Engineer: The site mixes greasy helical surface with charged side chains and polar loop backbone. How does an antibody cover the grease without burying polar groups that have no partner? The target is a DUF6877 domain-containing protein from Bacillales.

Target sequence: MTKQQVDQAISELISEYVFPFEALVDVHTRLLGCTGVHYAAQQLRYLQNLVNAGMAKKRGETIES

Starting Fv: VH: QVQLVQSGAEVKKPGSSVKVSCKASGGKDYDDIWSWVRQAPGQGLEWMGWIEEAIGSQNYAQKFQGRVIITADESSNTAYMELNSLKSEDTAVYYCAKIFFELRVDGPYYLFVLFEIWGQGTMVTVSS VL: DIVLTQTPLSLPVSLGDQASISCRSSQSGRDSELGQLGHWYLQKPGQSPKLLIYKASNLASGVPDRFSGSGSGTDFTLKISRVEAEDLGVYFCSQLSSSLRFTFGAGTKLELK

Here is the predicted structure of the unmutated complex.
Amino acid sequence: MTKQQVDQAISELISEYVFPFEALVDVHTRLLGCTGVHYAAQQLRYLQNLVNAGMAKKRGETIES
Amino acid sequence: QVQLVQSGAEVKKPGSSVKVSCKASGGKDYDDIWSWVRQAPGQGLEWMGWIEEAIGSQNYAQKFQGRVIITADESSNTAYMELNSLKSEDTAVYYCAKIFFELRVDGPYYLFVLFEIWGQGTMVTVSS
Amino acid sequence: DIVLTQTPLSLPVSLGDQASISCRSSQSGRDSELGQLGHWYLQKPGQSPKLLIYKASNLASGVPDRFSGSGSGTDFTLKISRVEAEDLGVYFCSQLSSSLRFTFGAGTKLELK
């Protein structure tokens, strides 16, 4: 994946799911020092793993009666 | 056009507790972080704590640790702040606010965290 | 703990004056790198606080362009080119710490001489 593709995938994932606030702060801190696509891709996998583990809630799903 | 509407003013005695409610109305896809901020008469803003409703995680200001309980009810879209063991120094207007947070890619990455939406405030008076 | 120092605490002005308000954080390193400084809130008399400026220099919706913000790191400034009556009130800055706790500055009261 290119850096642009990784960045887009991170943005899409965050737009789709609510993540723990601490996790987003950590990803932001790590990406501030990021110079390569591989480290950015590790952050994307970290967020994907949180989704797969049920530690993120899908946005826009309201409990409608 | 999200609005936060808080419960009415309360008068309390020292040693008692207060529970203030904050209901969100209008719009959808609310940010999931509720925060409470208080303001004593003639004083500045004092952050009390936040709750991330969707995840169930919380954080409190050290000053209020052990006295404040912040909860949220997803089904009614309402947050609550309970402050226990009230003292006269707790006389203040209590605001709820929604914290908007977002990690954006706009060239560099940046974390967007701010108090975007505020309730009207609830006056709590603690007097003997 | 983080201390946000706002100066001045009181700023008496005449209408049409320029005004300048500063916010300095005692925090450095990771907290300044989070970019959680440079947000300003205005509380008009009898009202709730409202977002005015975010991310140092961006005006919130409906904020007139006589307002401007600047700064980086631990030092941020809010300026009003020509004060109007509707600008009176208390200005607060805020910061999020690395322990994910918020702090507000003590506030700067913009008031008529």

Analyst: All structures and outcomes here come from computation, not measurement. H: and L: mark the antibody's heavy and light chains, each numbered sequentially; unprefixed residues are the target's.

Engineer: Take H:D29S + H:E52Q. H:Asp29 has no steady target contact, while H:Glu52 in CDR-H2 lies against Pro20 and Phe21 and hydrogen-bonds to the Phe21 backbone.

Analyst: The pair is expected to enhance affinity greatly and becomes the working design. H:Gln52 keeps those contacts and also bonds to the Phe19 backbone, while H:Ser29 stays unengaged. An amide can donate as well as accept hydrogen bonds, which may suit this loop, though neither replacement is tested alone.

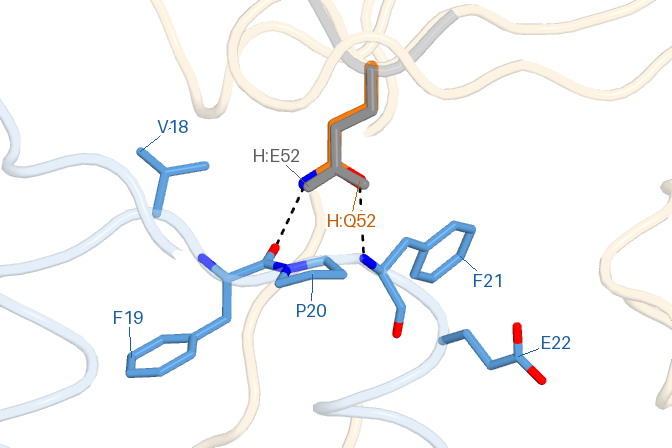
H:E52Q beside Phe19, Pro20 and Phe21, with the old side chain gray, the new one orange and target residues blue. Here and below, any dashes link polar atoms that lie close in one sampled model; the discussion ignores those that don't recur across predictions.

Engineer: What about H:V113T, where the CDR-H3 valine touches Phe21?

Analyst: Predicted affinity is about unchanged, so valine stays. The similarly shaped threonine still meets the ring.

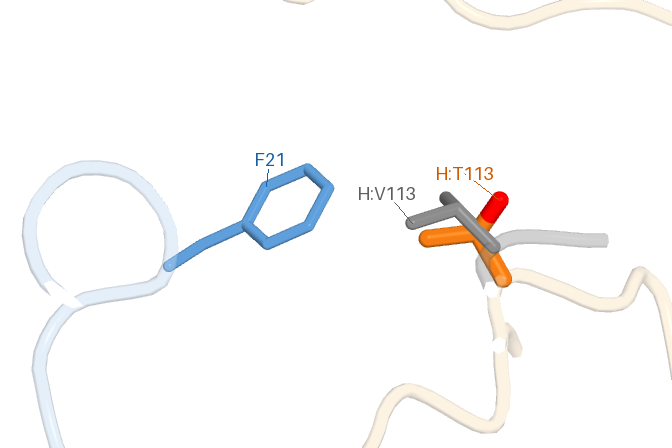
H:V113T next to Phe21.

Engineer: And H:I33P + H:L111F? H:Ile33 in CDR-H1 contacts Phe21; H:Leu111 in CDR-H3 contacts Val25 and His28.

Analyst: This mutant is expected to be a weaker binder and is dropped. Both replacements keep those contacts, and H:Phe111 adds Leu24, so contacts don't explain the loss. Proline may strain its loop.

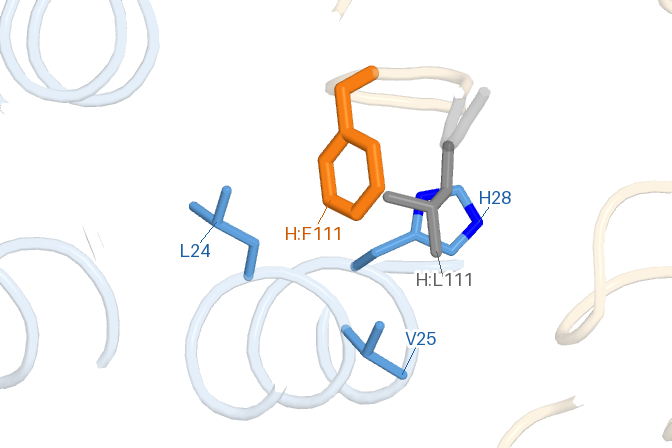
H:L111F among Leu24, Val25 and His28.

Engineer: In CDR-L1, L:Arg30 now only grazes Thr29. What does L:R30N do?

Analyst: It is expected to leave affinity much the same and is not kept. Asparagine finds no steady partner, suggesting that this contact matters little.

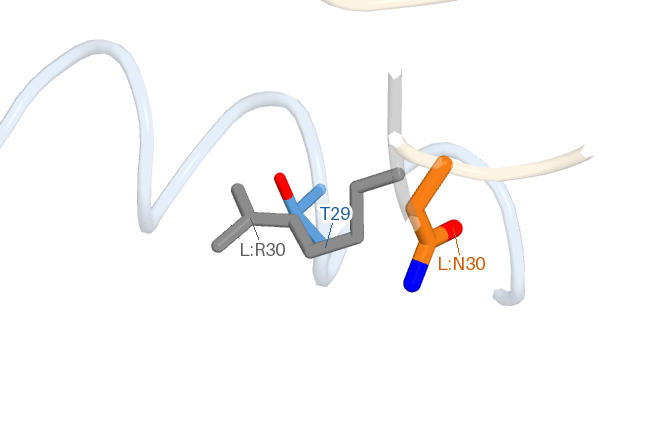
L:R30N near Thr29, with the old binder overlaid on the new pose.

Engineer: Consider H:I33V + H:Y109F. H:Ile33 touches Phe21, and H:Tyr109 in CDR-H3 rests against Asp7 and Leu31, hydrogen-bonding to Asp7.

Analyst: Together they are expected to reduce affinity, so both are discarded. H:Val33 loses Phe21. H:Phe109 gives up the hydrogen bond but touches Asp7, Ile10, Val27 and Leu31. The shorter reach at H:33 could be responsible, but the effects aren't separated.

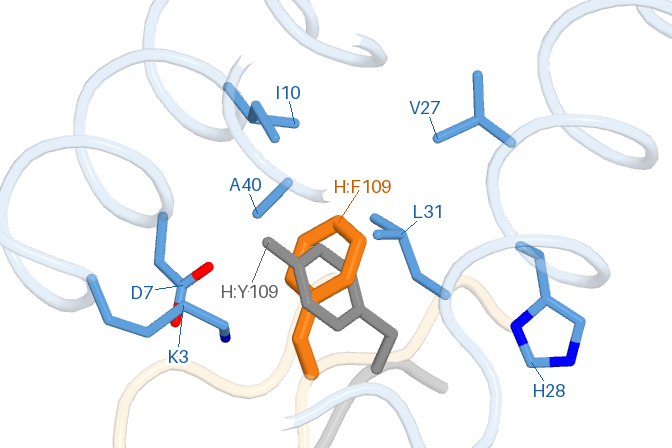
H:Y109F with Asp7, Ile10, Val27 and Leu31.

Engineer: H:L111G removes the side chain that meets Val25 and His28. What follows?

Analyst: Little change in affinity is predicted, and leucine stays. Glycine only brushes His28, the pose shifts, and H:Val105 and H:Val113 lose Asp7 and Phe21, respectively. The contacts don't explain this tolerance.

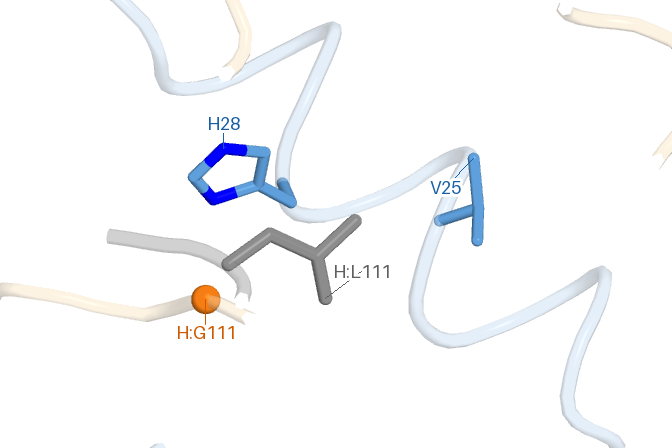
H:L111G beside Val25 and His28.

Engineer: How does H:Y109V fare, given the tyrosine's bond to Asp7 and contact with Leu31?

Analyst: It is expected to be a stronger binder and becomes the working design. H:Val109 sits against His28 and Leu31, and H:Val105 gains Ile10. The hydrogen bond is apparently dispensable, and a compact hydrophobe may let the loop settle against the helices.

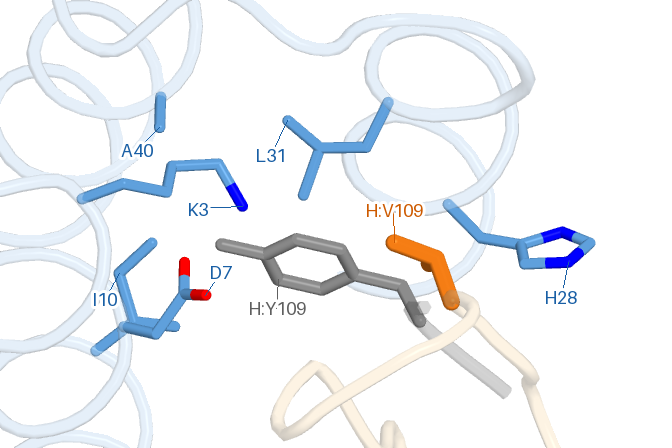
H:Y109V with Asp7, Ile10, His28 and Leu31.

Engineer: What about H:Q52W, replacing the glutamine bonded to the Phe19 and Phe21 backbone?

Analyst: That is expected to reduce affinity sharply and is rejected. The mutant has no reliable placement, so its contacts are unknown. An indole is probably too bulky and cannot reproduce the amide's bonding.

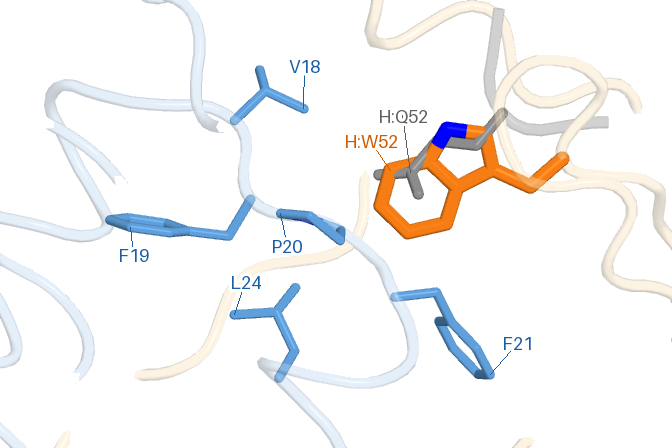
H:Q52W near Phe19, Pro20 and Phe21.

Engineer: Take H:Y30N + H:Y110E. In the working design, H:Tyr30 in CDR-H1 lies against Lys57, Arg59 and Gly60, and H:Tyr110 in CDR-H3 skims His28.

Analyst: This pair is expected to enhance affinity, and both are carried forward. H:Asn30 lightly touches Val18, Arg59, Gly60 and Glu61, H:Glu110 still skims His28, and H:Ala54 regains contact with Val18. Polar residues may suit these edges, but the contacts offer no clear cause, and neither replacement can be credited alone.

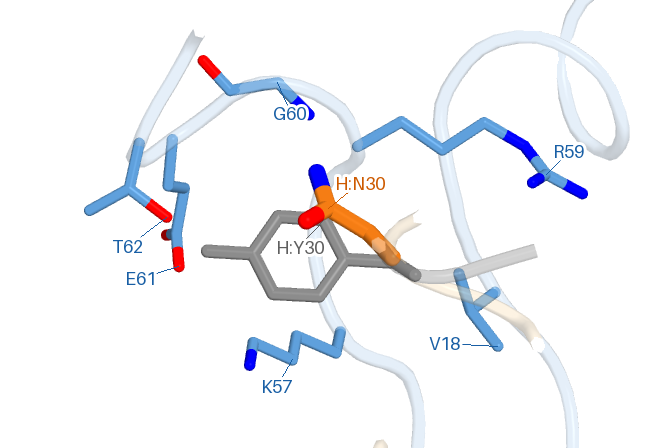
H:Y30N near Val18, Lys57, Arg59, Gly60 and Glu61.

Engineer: H:Leu103 in CDR-H3 nestles among Ile14, Leu24, Val27 and His28. What happens with H:L103R?

Analyst: A weaker binder is expected, so leucine remains. The pose moves, and arginine makes only glancing contact with Ser11, Ile14 and Ser15. The largely nonpolar patch probably accommodates a charge poorly.

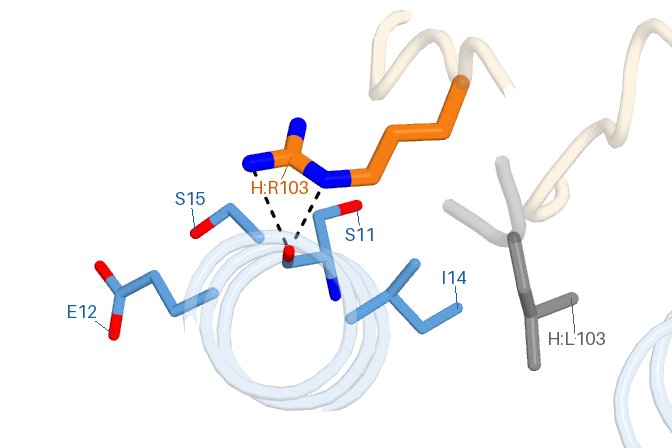
H:L103R near Ser11, Ile14 and Ser15, with the old binder overlaid on the new pose.

Engineer: And H:L111D, at the leucine against Val25 and His28?

Analyst: It is expected to reduce affinity greatly and is dropped. Aspartate has no steady contact, the pose shifts, and H:Val113 loses Phe21. Since glycine is tolerated, the likely problem is a carboxylate beside Val25 rather than the missing leucine.

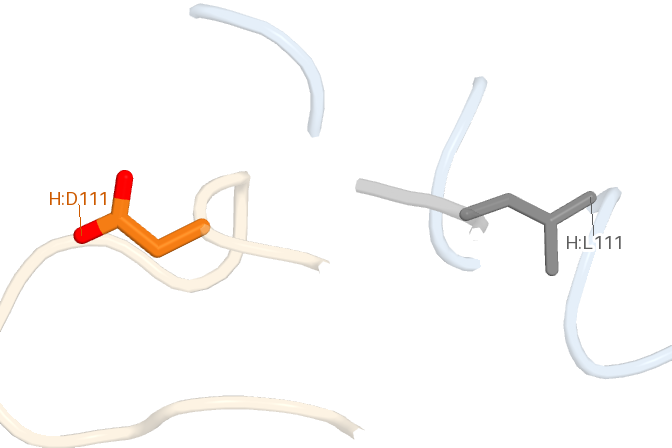
H:L111D, with the old binder overlaid on the new pose and no target residue close enough to draw.

Engineer: Consider H:L103I + H:V113L. H:Leu103 touches Ile14, Leu24, Val27 and His28; H:Val113 touches Phe21.

Analyst: This mutant is expected to be a much weaker binder and is set aside. In a shifted pose, H:Ile103 meets only Ser11 and Ile14, while H:Leu113 keeps Phe21. Both remain hydrophobic, so shape probably matters: earlier branching at H:103, extra bulk at H:113, or both.

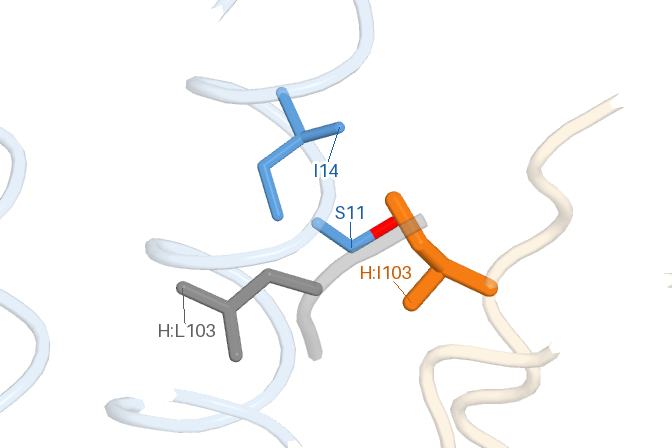
H:L103I near Ser11 and Ile14, with the old binder overlaid on the new pose.

Engineer: What does H:F101Y do, where the CDR-H3 ring lies against Phe21 and Leu24?

Analyst: It is expected to enhance affinity and joins the working design. Tyrosine keeps the same partners with no new hydrogen bond to the target, so the contacts leave the gain unexplained.

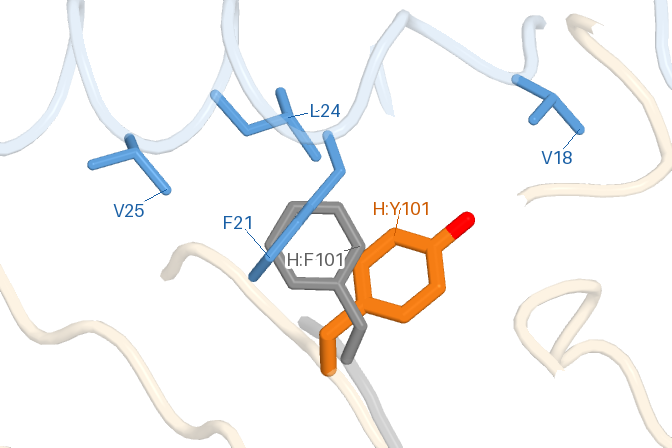
H:F101Y beside Phe21 and Leu24.

Engineer: How about H:Q52R + H:S57T? H:Gln52 bonds to the Phe19 and Phe21 backbone, and H:Ser57 in CDR-H2 grazes Glu22.

Analyst: They are expected to reduce affinity steeply, and neither is kept. H:Arg52 retains the Phe19 bond but loses the Phe21 bond, H:Thr57 has no steady contact, and the salt bridge from framework H:Glu74 to Lys57 disappears. Arginine's inability to accept a hydrogen bond through its side chain may contribute.

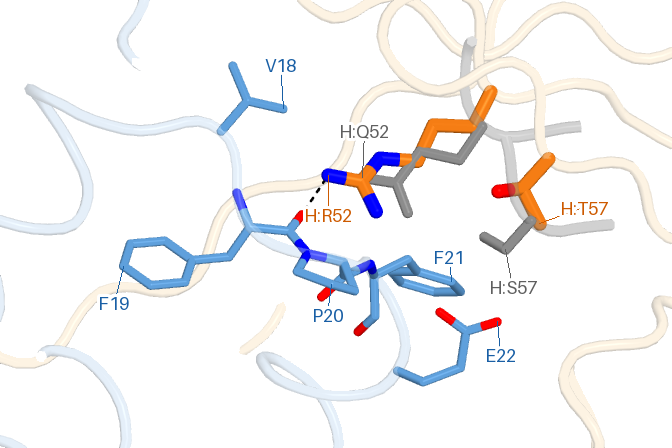
H:Q52R + H:S57T with Phe19, Pro20, Phe21 and Glu22.

Engineer: And H:S57K + H:V105S? H:Ser57 grazes Glu22, while H:Val105 in CDR-H3 rests against Asp7 and Ile10.

Analyst: A far weaker binder is expected, so the working design stands. H:Lys57 only brushes Glu22, without a salt bridge. H:Ser105 bonds to the Asp7 and Ser11 backbone but loses Ile10. Those bonds may not repay the lost nonpolar contact, though the lysine could also be responsible.

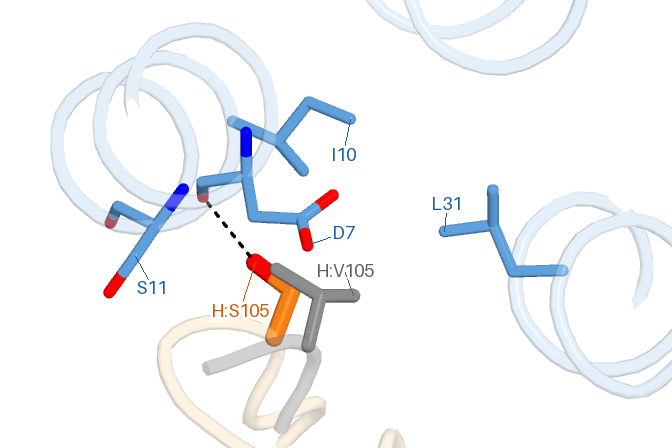
H:V105S near Asp7, Ile10 and Ser11.

Engineer: Which design comes out best, and what does this target want?

Analyst: The best carries H:D29S + H:Y30N + H:E52Q + H:F101Y + H:Y109V + H:Y110E. It is expected to be a much stronger binder than the start, with a confidently modelled interface.

Final Fv: VH: QVQLVQSGAEVKKPGSSVKVSCKASGGKSNDDIWSWVRQAPGQGLEWMGWIQEAIGSQNYAQKFQGRVIITADESSNTAYMELNSLKSEDTAVYYCAKIFYELRVDGPVELFVLFEIWGQGTMVTVSS VL: DIVLTQTPLSLPVSLGDQASISCRSSQSGRDSELGQLGHWYLQKPGQSPKLLIYKASNLASGVPDRFSGSGSGTDFTLKISRVEAEDLGVYFCSQLSSSLRFTFGAGTKLELK

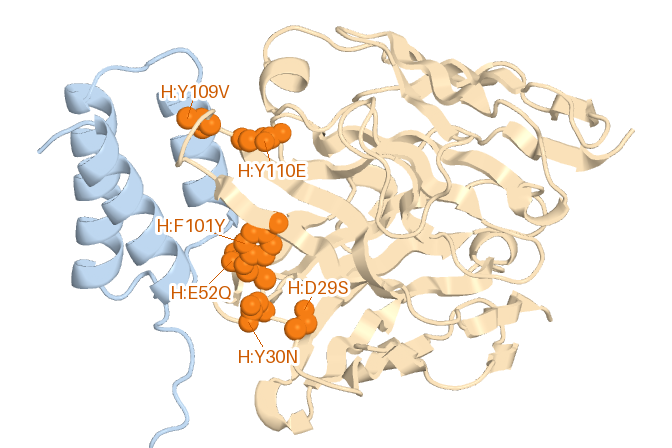
The final complex, with the target pale blue, the binder pale orange and the changed side chains as orange spheres.

Analyst: The predictions favor surrounding Phe21 with aromatic and aliphatic side chains: H:Ile33, H:Trp50, H:Tyr101, H:Val113 and L:Leu100. Along the target's loop, they favor glutamine at H:52 for backbone hydrogen bonds, in a design where H:Ala54 and H:Ile55 cover Val18 and H:Glu74 pairs with Lys57. Against the helices, they favor leucine at H:103 and compact valines at H:105 and H:109, while polar residues are accommodated at H:30 and H:110.

They argue against tryptophan at H:52, arginine at H:103 and aspartate at H:111. Arginine at H:52, isoleucine at H:103, serine at H:105 and replacements of H:Ile33 are also suspect, though each appears only in a paired mutant.